# Swaps in a nanobody against a stress-response A/B barrel protein

The target was a stress-response A/B barrel domain-containing protein from Alphaproteobacteria.

Target sequence: MLLTRNRINRDVSAVTARPTLRHVVFFSAKDKADIPAIVEGLQLLSAIPHSTVFEVRQNNHRDALSSEVDVIVYAEFDSAEALSAYKADPLYEASIKAVRPLRDMRIAADF

Starting nanobody: QVQLQESGGGLVQAGGSLRLSCAASGRTSGIVFMGWFRQAPGKEREFVAAVSGRLGRTYNADSVKGRFTISRDNAKNTVSLQMNSLKPEDTAVYYCAAPVKGATGFGLEIYWGQGTQVTVSS

In silico complex, binder last:
């Protein structure tokens, strides 16, 4: 999605600023009281240098079919190689150790 | 904007101890954690330790576990790294880092200090 409305009138032959790879991960907590700890453990991933965008958000549950997801990681990468390097970073392991005992479901999608 | 200032680096003998400090100033309310990273010559910067901004949970890289302790000062916006049983392999520039939420709550931006040199002689 474009960052500003003023870009609507740009030369249509120009390359849009769309990410090459989007990485989305959904988590559920074993105990809802642990959602803040899951969020903080996932926030460690923000210091891994290979992503171009990184967010951790709690699900706001506005959609009627939203009950299975508590926390969302959204990240963007310039390549599959960048995503692989992100997963190989020691900080990724630190995040896994913090989150895995507390989360129940983890589902990832890349597109 | 967030500004980070490290202090406490220096030269120390193997087996010795040092304590690093990092003070954050500016728009610090959005800091999600504060942490320490280090970079030795010719190597990539590596994670050392972090403490979460709200819950105060601590995280350590395996290479320093049991030797380094990160803590947050109750004055807030200040973190310290107590480094014990130092080894020559710990020689590096140590950087303080703070990921910060943007004004709209989207994305995290990492702010870095200028670094402080730690040199451990054998």

Every structure and every verdict on binding came from prediction, with nothing measured.

## Round 1: F33T and F106L

The binder's Phe33, in CDR1, lay against target Gln43 and Leu44, and Phe106, in CDR3, against target Glu55 and Arg57. In the model, swapping them for threonine and leucine appeared to leave the nanobody much worse at binding. The variant could not be placed reliably, perhaps because smaller side chains covered less surface than the rings.

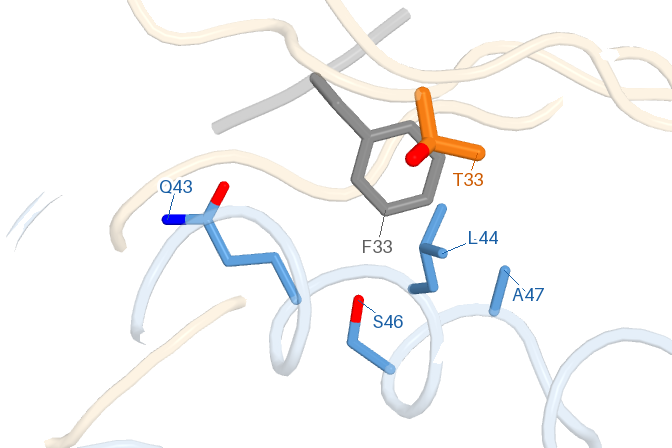
F33T beside target Gln43, Leu44, Ser46 and Ala47, with the old side chain gray, the new one orange and target residues blue. Dashes in these pictures mark polar contacts in a single prediction; some don't hold up in repeat predictions, and the text doesn't count them.

## Round 2: G56K and L108S

Lysine replaced CDR2 Gly56, which grazed target Glu40, and serine replaced CDR3 Leu108, which rested on target Ser46. By the model's reckoning, this was a far weaker binder than the start. No dependable binding arrangement emerged. Lost leucine packing or lost glycine flexibility may have outweighed any attraction between lysine and the glutamate.

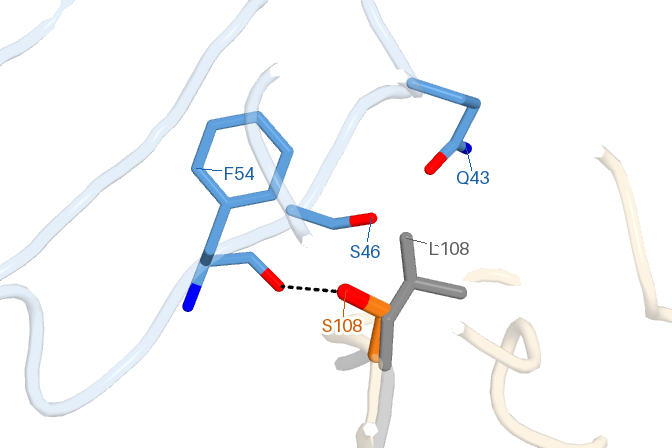
L108S with target Gln43, Ser46 and Phe54.

## Round 3: L55Y and I110N

CDR2 Leu55 touched target Pro36, Ala37 and Glu40, its backbone hydrogen bonding to the glutamate, while CDR3 Ile110 met target Ala47. With tyrosine and asparagine in their places, predicted affinity fell steeply. The variant's position was uncertain, but tyrosine may have been too bulky to sit against this helix.

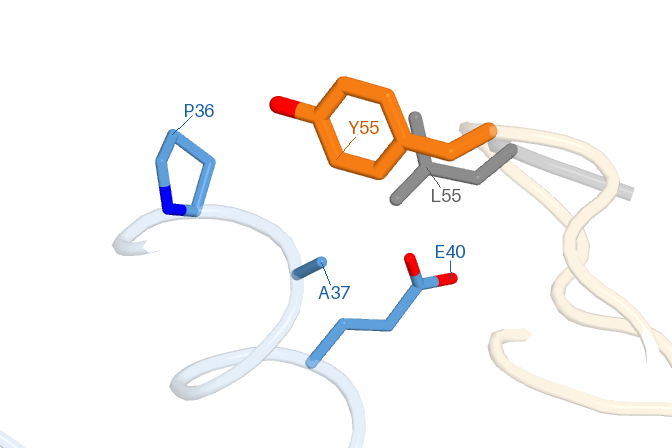
L55Y with target Pro36, Ala37 and Glu40.

## Round 4: L55Y, R57N and G107S

The same tyrosine swap was combined with changes at CDR2 Arg57, which leaned on target Ala37, and CDR3 Gly107, which brushed target Phe54 and Glu55. Computed affinity was much lower than at the start. Without a trustworthy complex, disturbed CDR2 packing was only a plausible cause.

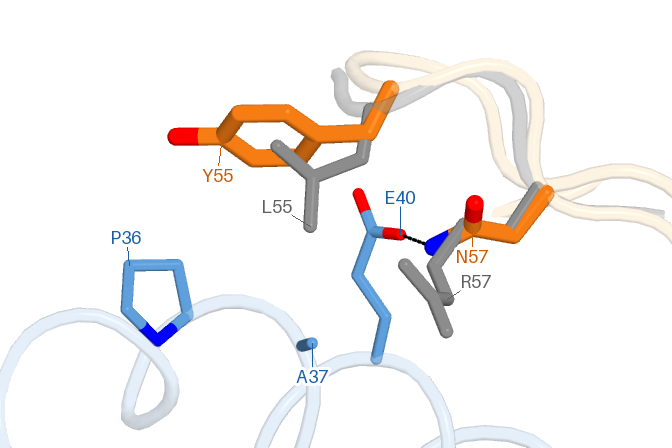
L55Y and R57N with target Pro36, Ala37 and Glu40.

## Round 5: Y59H and G107Y

CDR2 Tyr59, lying against target Leu44 and Ala98, became histidine, and binder Gly107, beside the target strand, became tyrosine. Once these swaps were made, the modelled interaction was undermined, leaving the start as the best design so far. The new contacts were unresolved. Histidine may have filled the nonpolar patch poorly, or the added tyrosine may have crowded the strand.

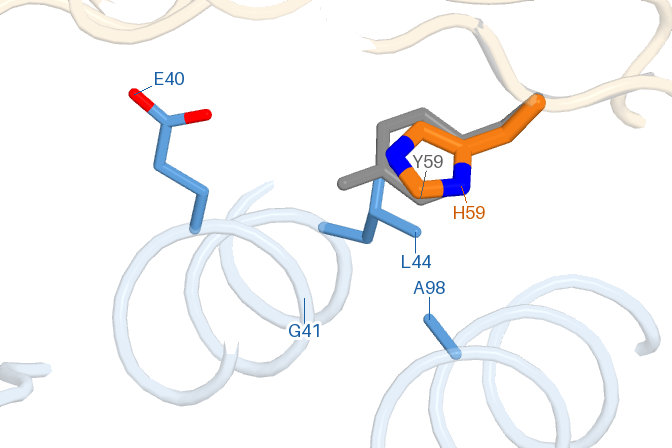
Y59H with target Glu40, Gly41, Leu44 and Ala98.

## Round 6: T58I, G107S and I110T

CDR2 Thr58 had no consistent target contact. In CDR3, Gly107 skimmed target Phe54 and Glu55, and Ile110 touched target Ala47. The three swaps were expected to raise affinity, and the variant became the best design so far.

Binder Thr110 kept the alanine contact and hydrogen bonded to the backbone of target Ser46. Binder Ser107 touched the strand only lightly, and Ile58 made no steady contact. Threonine offers a hydroxyl alongside a methyl for packing, which may have helped, though no swap was tested alone.

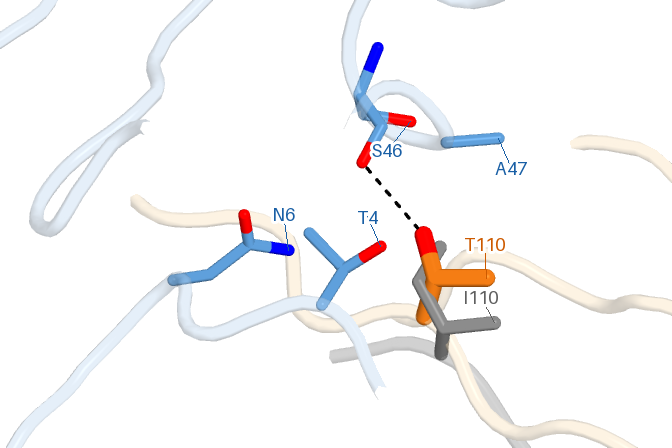
I110T with target Thr4, Asn6, Ser46 and Ala47.

## Round 7: G53P and F106Y

Proline replaced CDR2 Gly53, in faint contact with target Glu40, and tyrosine replaced binder Phe106, against target Glu55 and Arg57. In the model, the pair appeared to bind less well than the round 6 design.

Binder Tyr106 retained only the arginine contact, Pro53 had no steady partner, and binder Arg54 and Leu55 lost their backbone hydrogen bonds to target Glu40. Proline's restricted backbone may have reshaped CDR2.

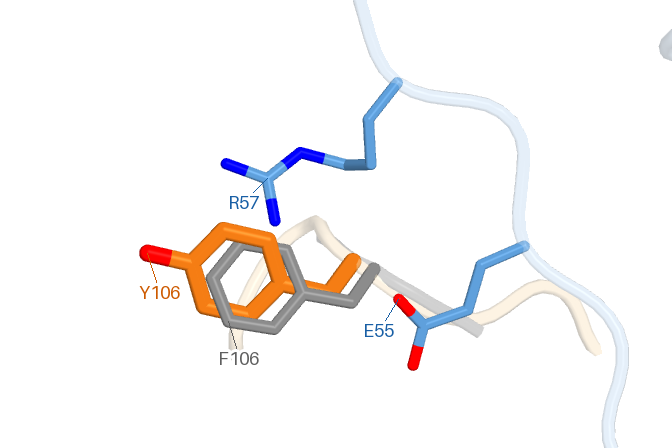
F106Y with target Glu55 and Arg57.

## Round 8: S52V and L55T

CDR2 Ser52 hydrogen bonded to target Glu40, and nearby Leu55 covered target Pro36, Ala37 and Glu40. The model rated the valine and threonine variant a much weaker binder than the best design so far. It found no convincing placement. Valine lacks serine's hydroxyl and threonine has less nonpolar reach than leucine, so either could have loosened the grip.

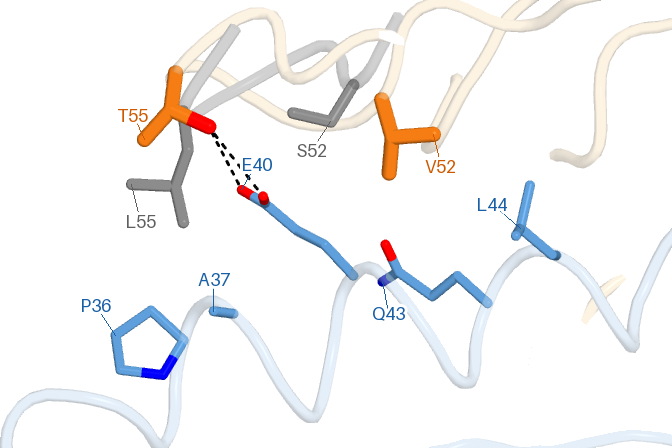
S52V and L55T with target Pro36, Ala37, Glu40, Gln43 and Leu44.

## Round 9: V32K, F106Y and E109D

CDR1 Val32 touched target Gln43. In CDR3, Phe106 lay on target Glu55 and Arg57, while Glu109 had no lasting contact. With all three swapped, predicted affinity fell.

Binder Lys32 still reached the glutamine and Asp109 stayed unengaged, but Tyr106 kept only the glutamate contact, and binder Leu108 lost its contact with target Phe54. CDR3 may have sat less snugly, though the responsible swap was unclear.

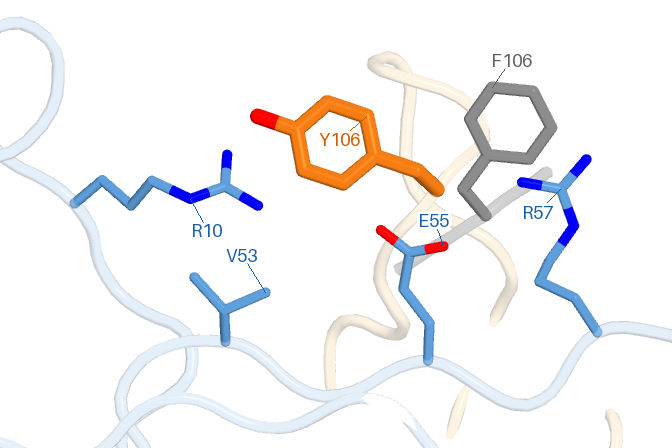
F106Y with target Arg10, Val53, Glu55 and Arg57.

## Round 10: P99L and F106Y

CDR3 Pro99, which just reached target Ser46 and Ala47, became leucine, and binder Phe106, on the target strand, again became tyrosine. Computed affinity was far higher than for the round 6 design, and both swaps were carried forward.

The nanobody shifted on the target. Its Leu99 settled against target Ala47. Its Tyr106 lay along target Glu55 and Arg57, hydrogen bonded to that arginine, and formed a backbone-to-backbone hydrogen bond with target Val56. The binder's own Arg57 gained hydrogen bonds to the backbones of target Ala37 and Ala98, and its Phe33 reached target Glu40. Binder Val32, Phe37 and Arg54 gave up contacts.

Since F106Y had appeared in two losing variants, it evidently did not guarantee a gain. Replacing the rigid proline may have let CDR3 seat the tyrosine better.

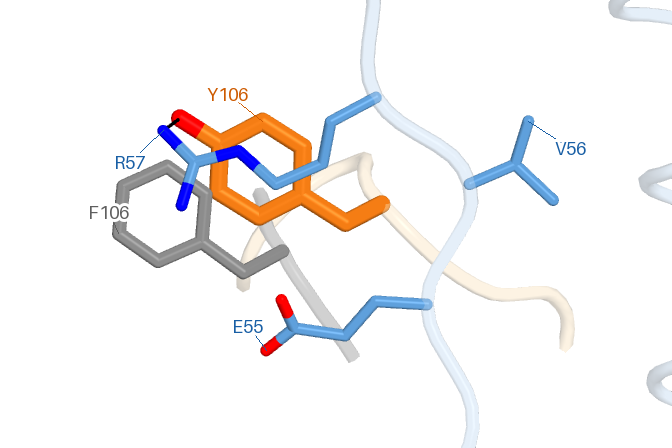
F106Y with target Glu55, Val56 and Arg57.

## Round 11: L55E and Y59L

Binder Leu55 now touched target Ala37 and Glu40, while Tyr59 hydrogen bonded to that glutamate and covered target Gly41, Leu44, Ala94 and Ala98. Once they became glutamate and leucine, the predicted interaction was severely weakened.

Binder Glu55 sat near the like charge of target Glu40, and Leu59 kept only part of the tyrosine's footprint. Target Glu40 lost its bond to binder Ser52, though it gained a salt bridge with binder Arg57. Repulsion and the missing tyrosine hydroxyl may both have contributed.

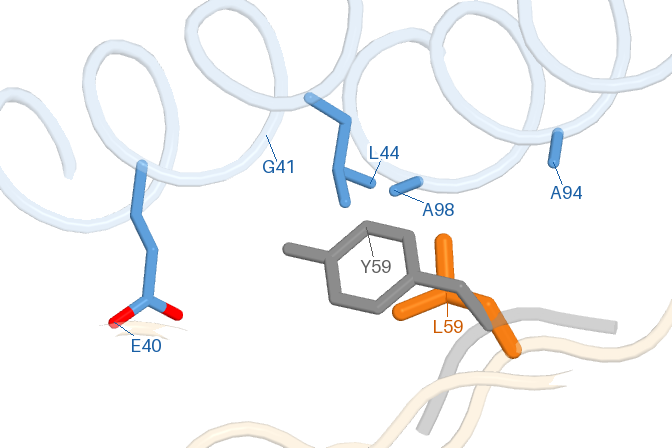
Y59L with target Glu40, Gly41, Leu44, Ala94 and Ala98.

## Round 12: F33L, R57S and L108V

Binder Phe33 rested on target Glu40 and Leu44, binder Arg57 bonded to the backbones of target Ala37 and Ala98, and binder Leu108 met target Gln43 and Ser46. Shrinking all three was expected to lower affinity greatly. No reliable complex was obtained, possibly because the shorter side chains could not reach their partners.

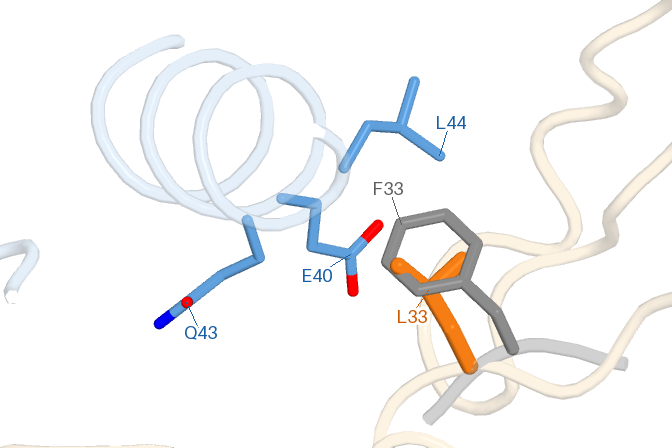
F33L with target Glu40, Gln43 and Leu44.

## Round 13: S52G, Y59K and L99Y

Binder Ser52 and Tyr59 both hydrogen bonded to target Glu40, and binder Leu99 touched target Ala47. In the model, glycine, lysine and tyrosine at these positions appeared to leave binding far poorer. The variant's placement was doubtful. Removing both hydroxyls from around the glutamate probably hurt, and the larger CDR3 residue may have fitted badly.

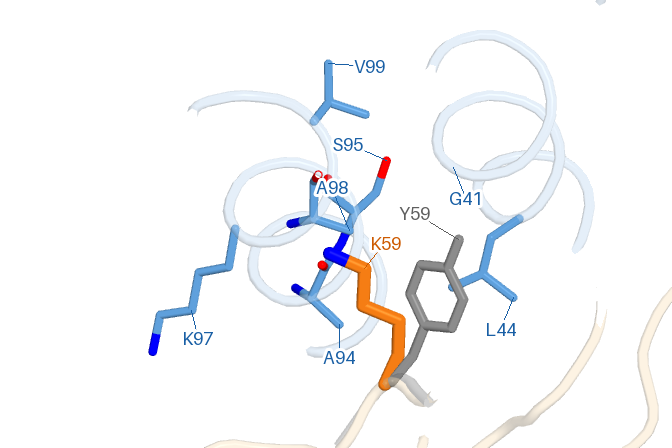
Y59K, laid onto the earlier design's pose, with target Gly41, Leu44, Ala94, Lys97 and Ala98.

## Round 14: G53I and G102T

Neither CDR2 Gly53 nor CDR3 Gly102 made a persistent target contact in the round 10 design. By the model's reckoning, the isoleucine and threonine variant was a stronger binder, and it became the best design so far.

Neither new residue engaged the target, so direct contacts did not explain the gain. Elsewhere, binder Leu99 reached target Leu44, binder Ser107 hydrogen bonded to the backbone of target Phe54, and framework Asp62 no longer sat near the like charge of target Glu93. Replacing flexible glycines may have steadied the loops.

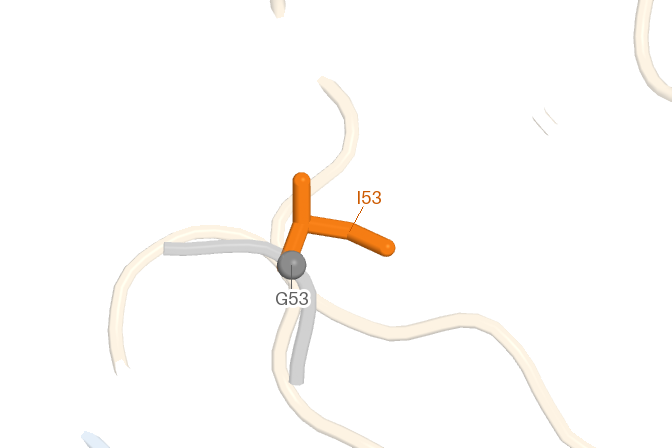
G53I, with no target residue close enough to draw.

## Round 15: L55V and Y106K

Binder Leu55 lay against target Ala37 and Glu40, and binder Tyr106 along target Glu55, Val56 and Arg57. With valine and lysine swapped in, modelled affinity dropped.

Binder Val55 only grazed target Glu40. Binder Lys106 kept the strand contacts but brought positive charge near target Arg57. The binder's Arg57 traded its bond to target Ala98 for a salt bridge with target Glu40. Thinner packing and repulsion were the likely costs.

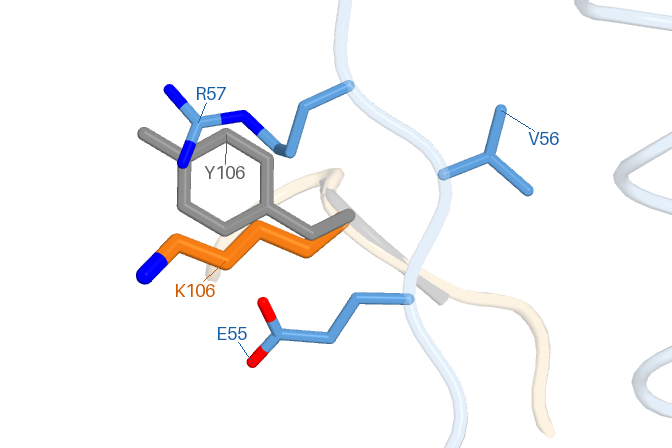
Y106K with target Glu55, Val56 and Arg57.

## Round 16: S52F and L99N

Binder Ser52 hydrogen bonded to target Glu40, and binder Leu99 covered target Leu44 and Ala47. With phenylalanine and asparagine there, predicted affinity was much lower than for the best design so far.

Binder Phe52 pressed on target Glu40, Gln43 and Leu44 without the hydrogen bond, while Asn99 exchanged nonpolar packing for a bond to target Ser46. Binder Phe33, Arg57 and Tyr59 lost contacts too, suggesting that the new ring displaced its neighbours.

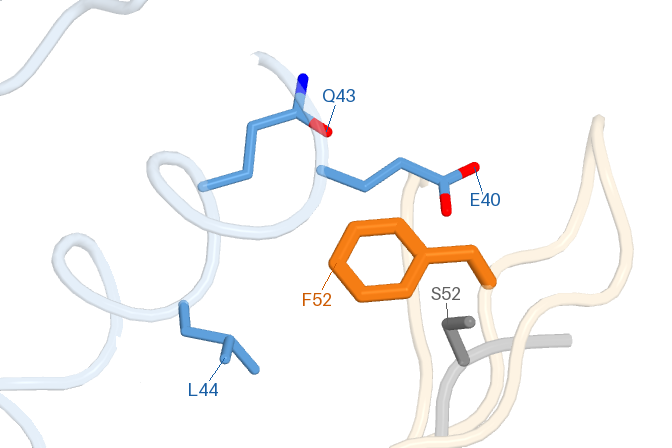
S52F with target Glu40, Gln43 and Leu44.

## The overall best design

The round 14 design was the best overall, predicted to bind far better than the start and with a confidently modelled interface. It carried G53I, T58I, P99L, G102T, F106Y, G107S and I110T.

Final sequence: QVQLQESGGGLVQAGGSLRLSCAASGRTSGIVFMGWFRQAPGKEREFVAAVSIRLGRIYNADSVKGRFTISRDNAKNTVSLQMNSLKPEDTAVYYCAALVKTATGYSLETYWGQGTQVTVSS

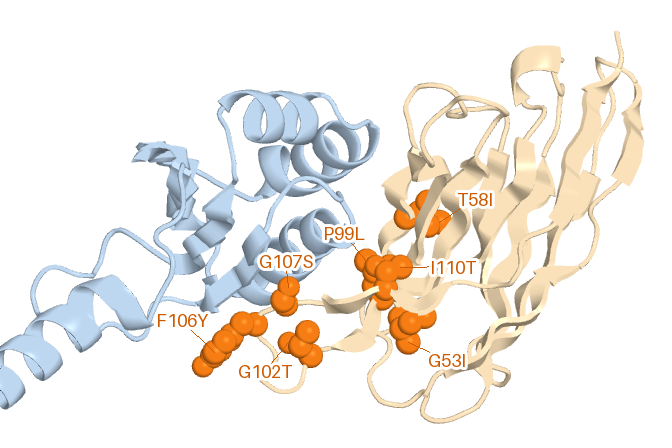
The whole final complex, with the target pale blue, the binder pale orange and side chains that differ from the start as orange spheres.

## What the predictions favored

Swaps always came in groups, so preferences at single positions remained inferences. Around target Glu40, the predictions favored a small hydrogen bond donor at binder position 52, leucine at 55, and a long arginine at 57 reaching the backbone of target Ala98. The helical surface around target Leu44, Ala47 and Ala98 suited aromatic and nonpolar side chains: binder Phe33, Tyr59 and Leu99, with Leu108 on nearby target Gln43. Framework Phe37 and Phe47 covered target Leu91, and binder Asp62 formed a salt bridge with target Lys97, though none of these was varied.

Along the target strand, the favored binder had tyrosine at 106, accompanied by Leu99, and a small polar serine at 107, both hydrogen bonding to the target backbone. The predictions argued against negative charge near target Glu40, positive charge near target Arg57, removing the hydroxyl at binder position 52, and shrinking the side chains that covered the helices.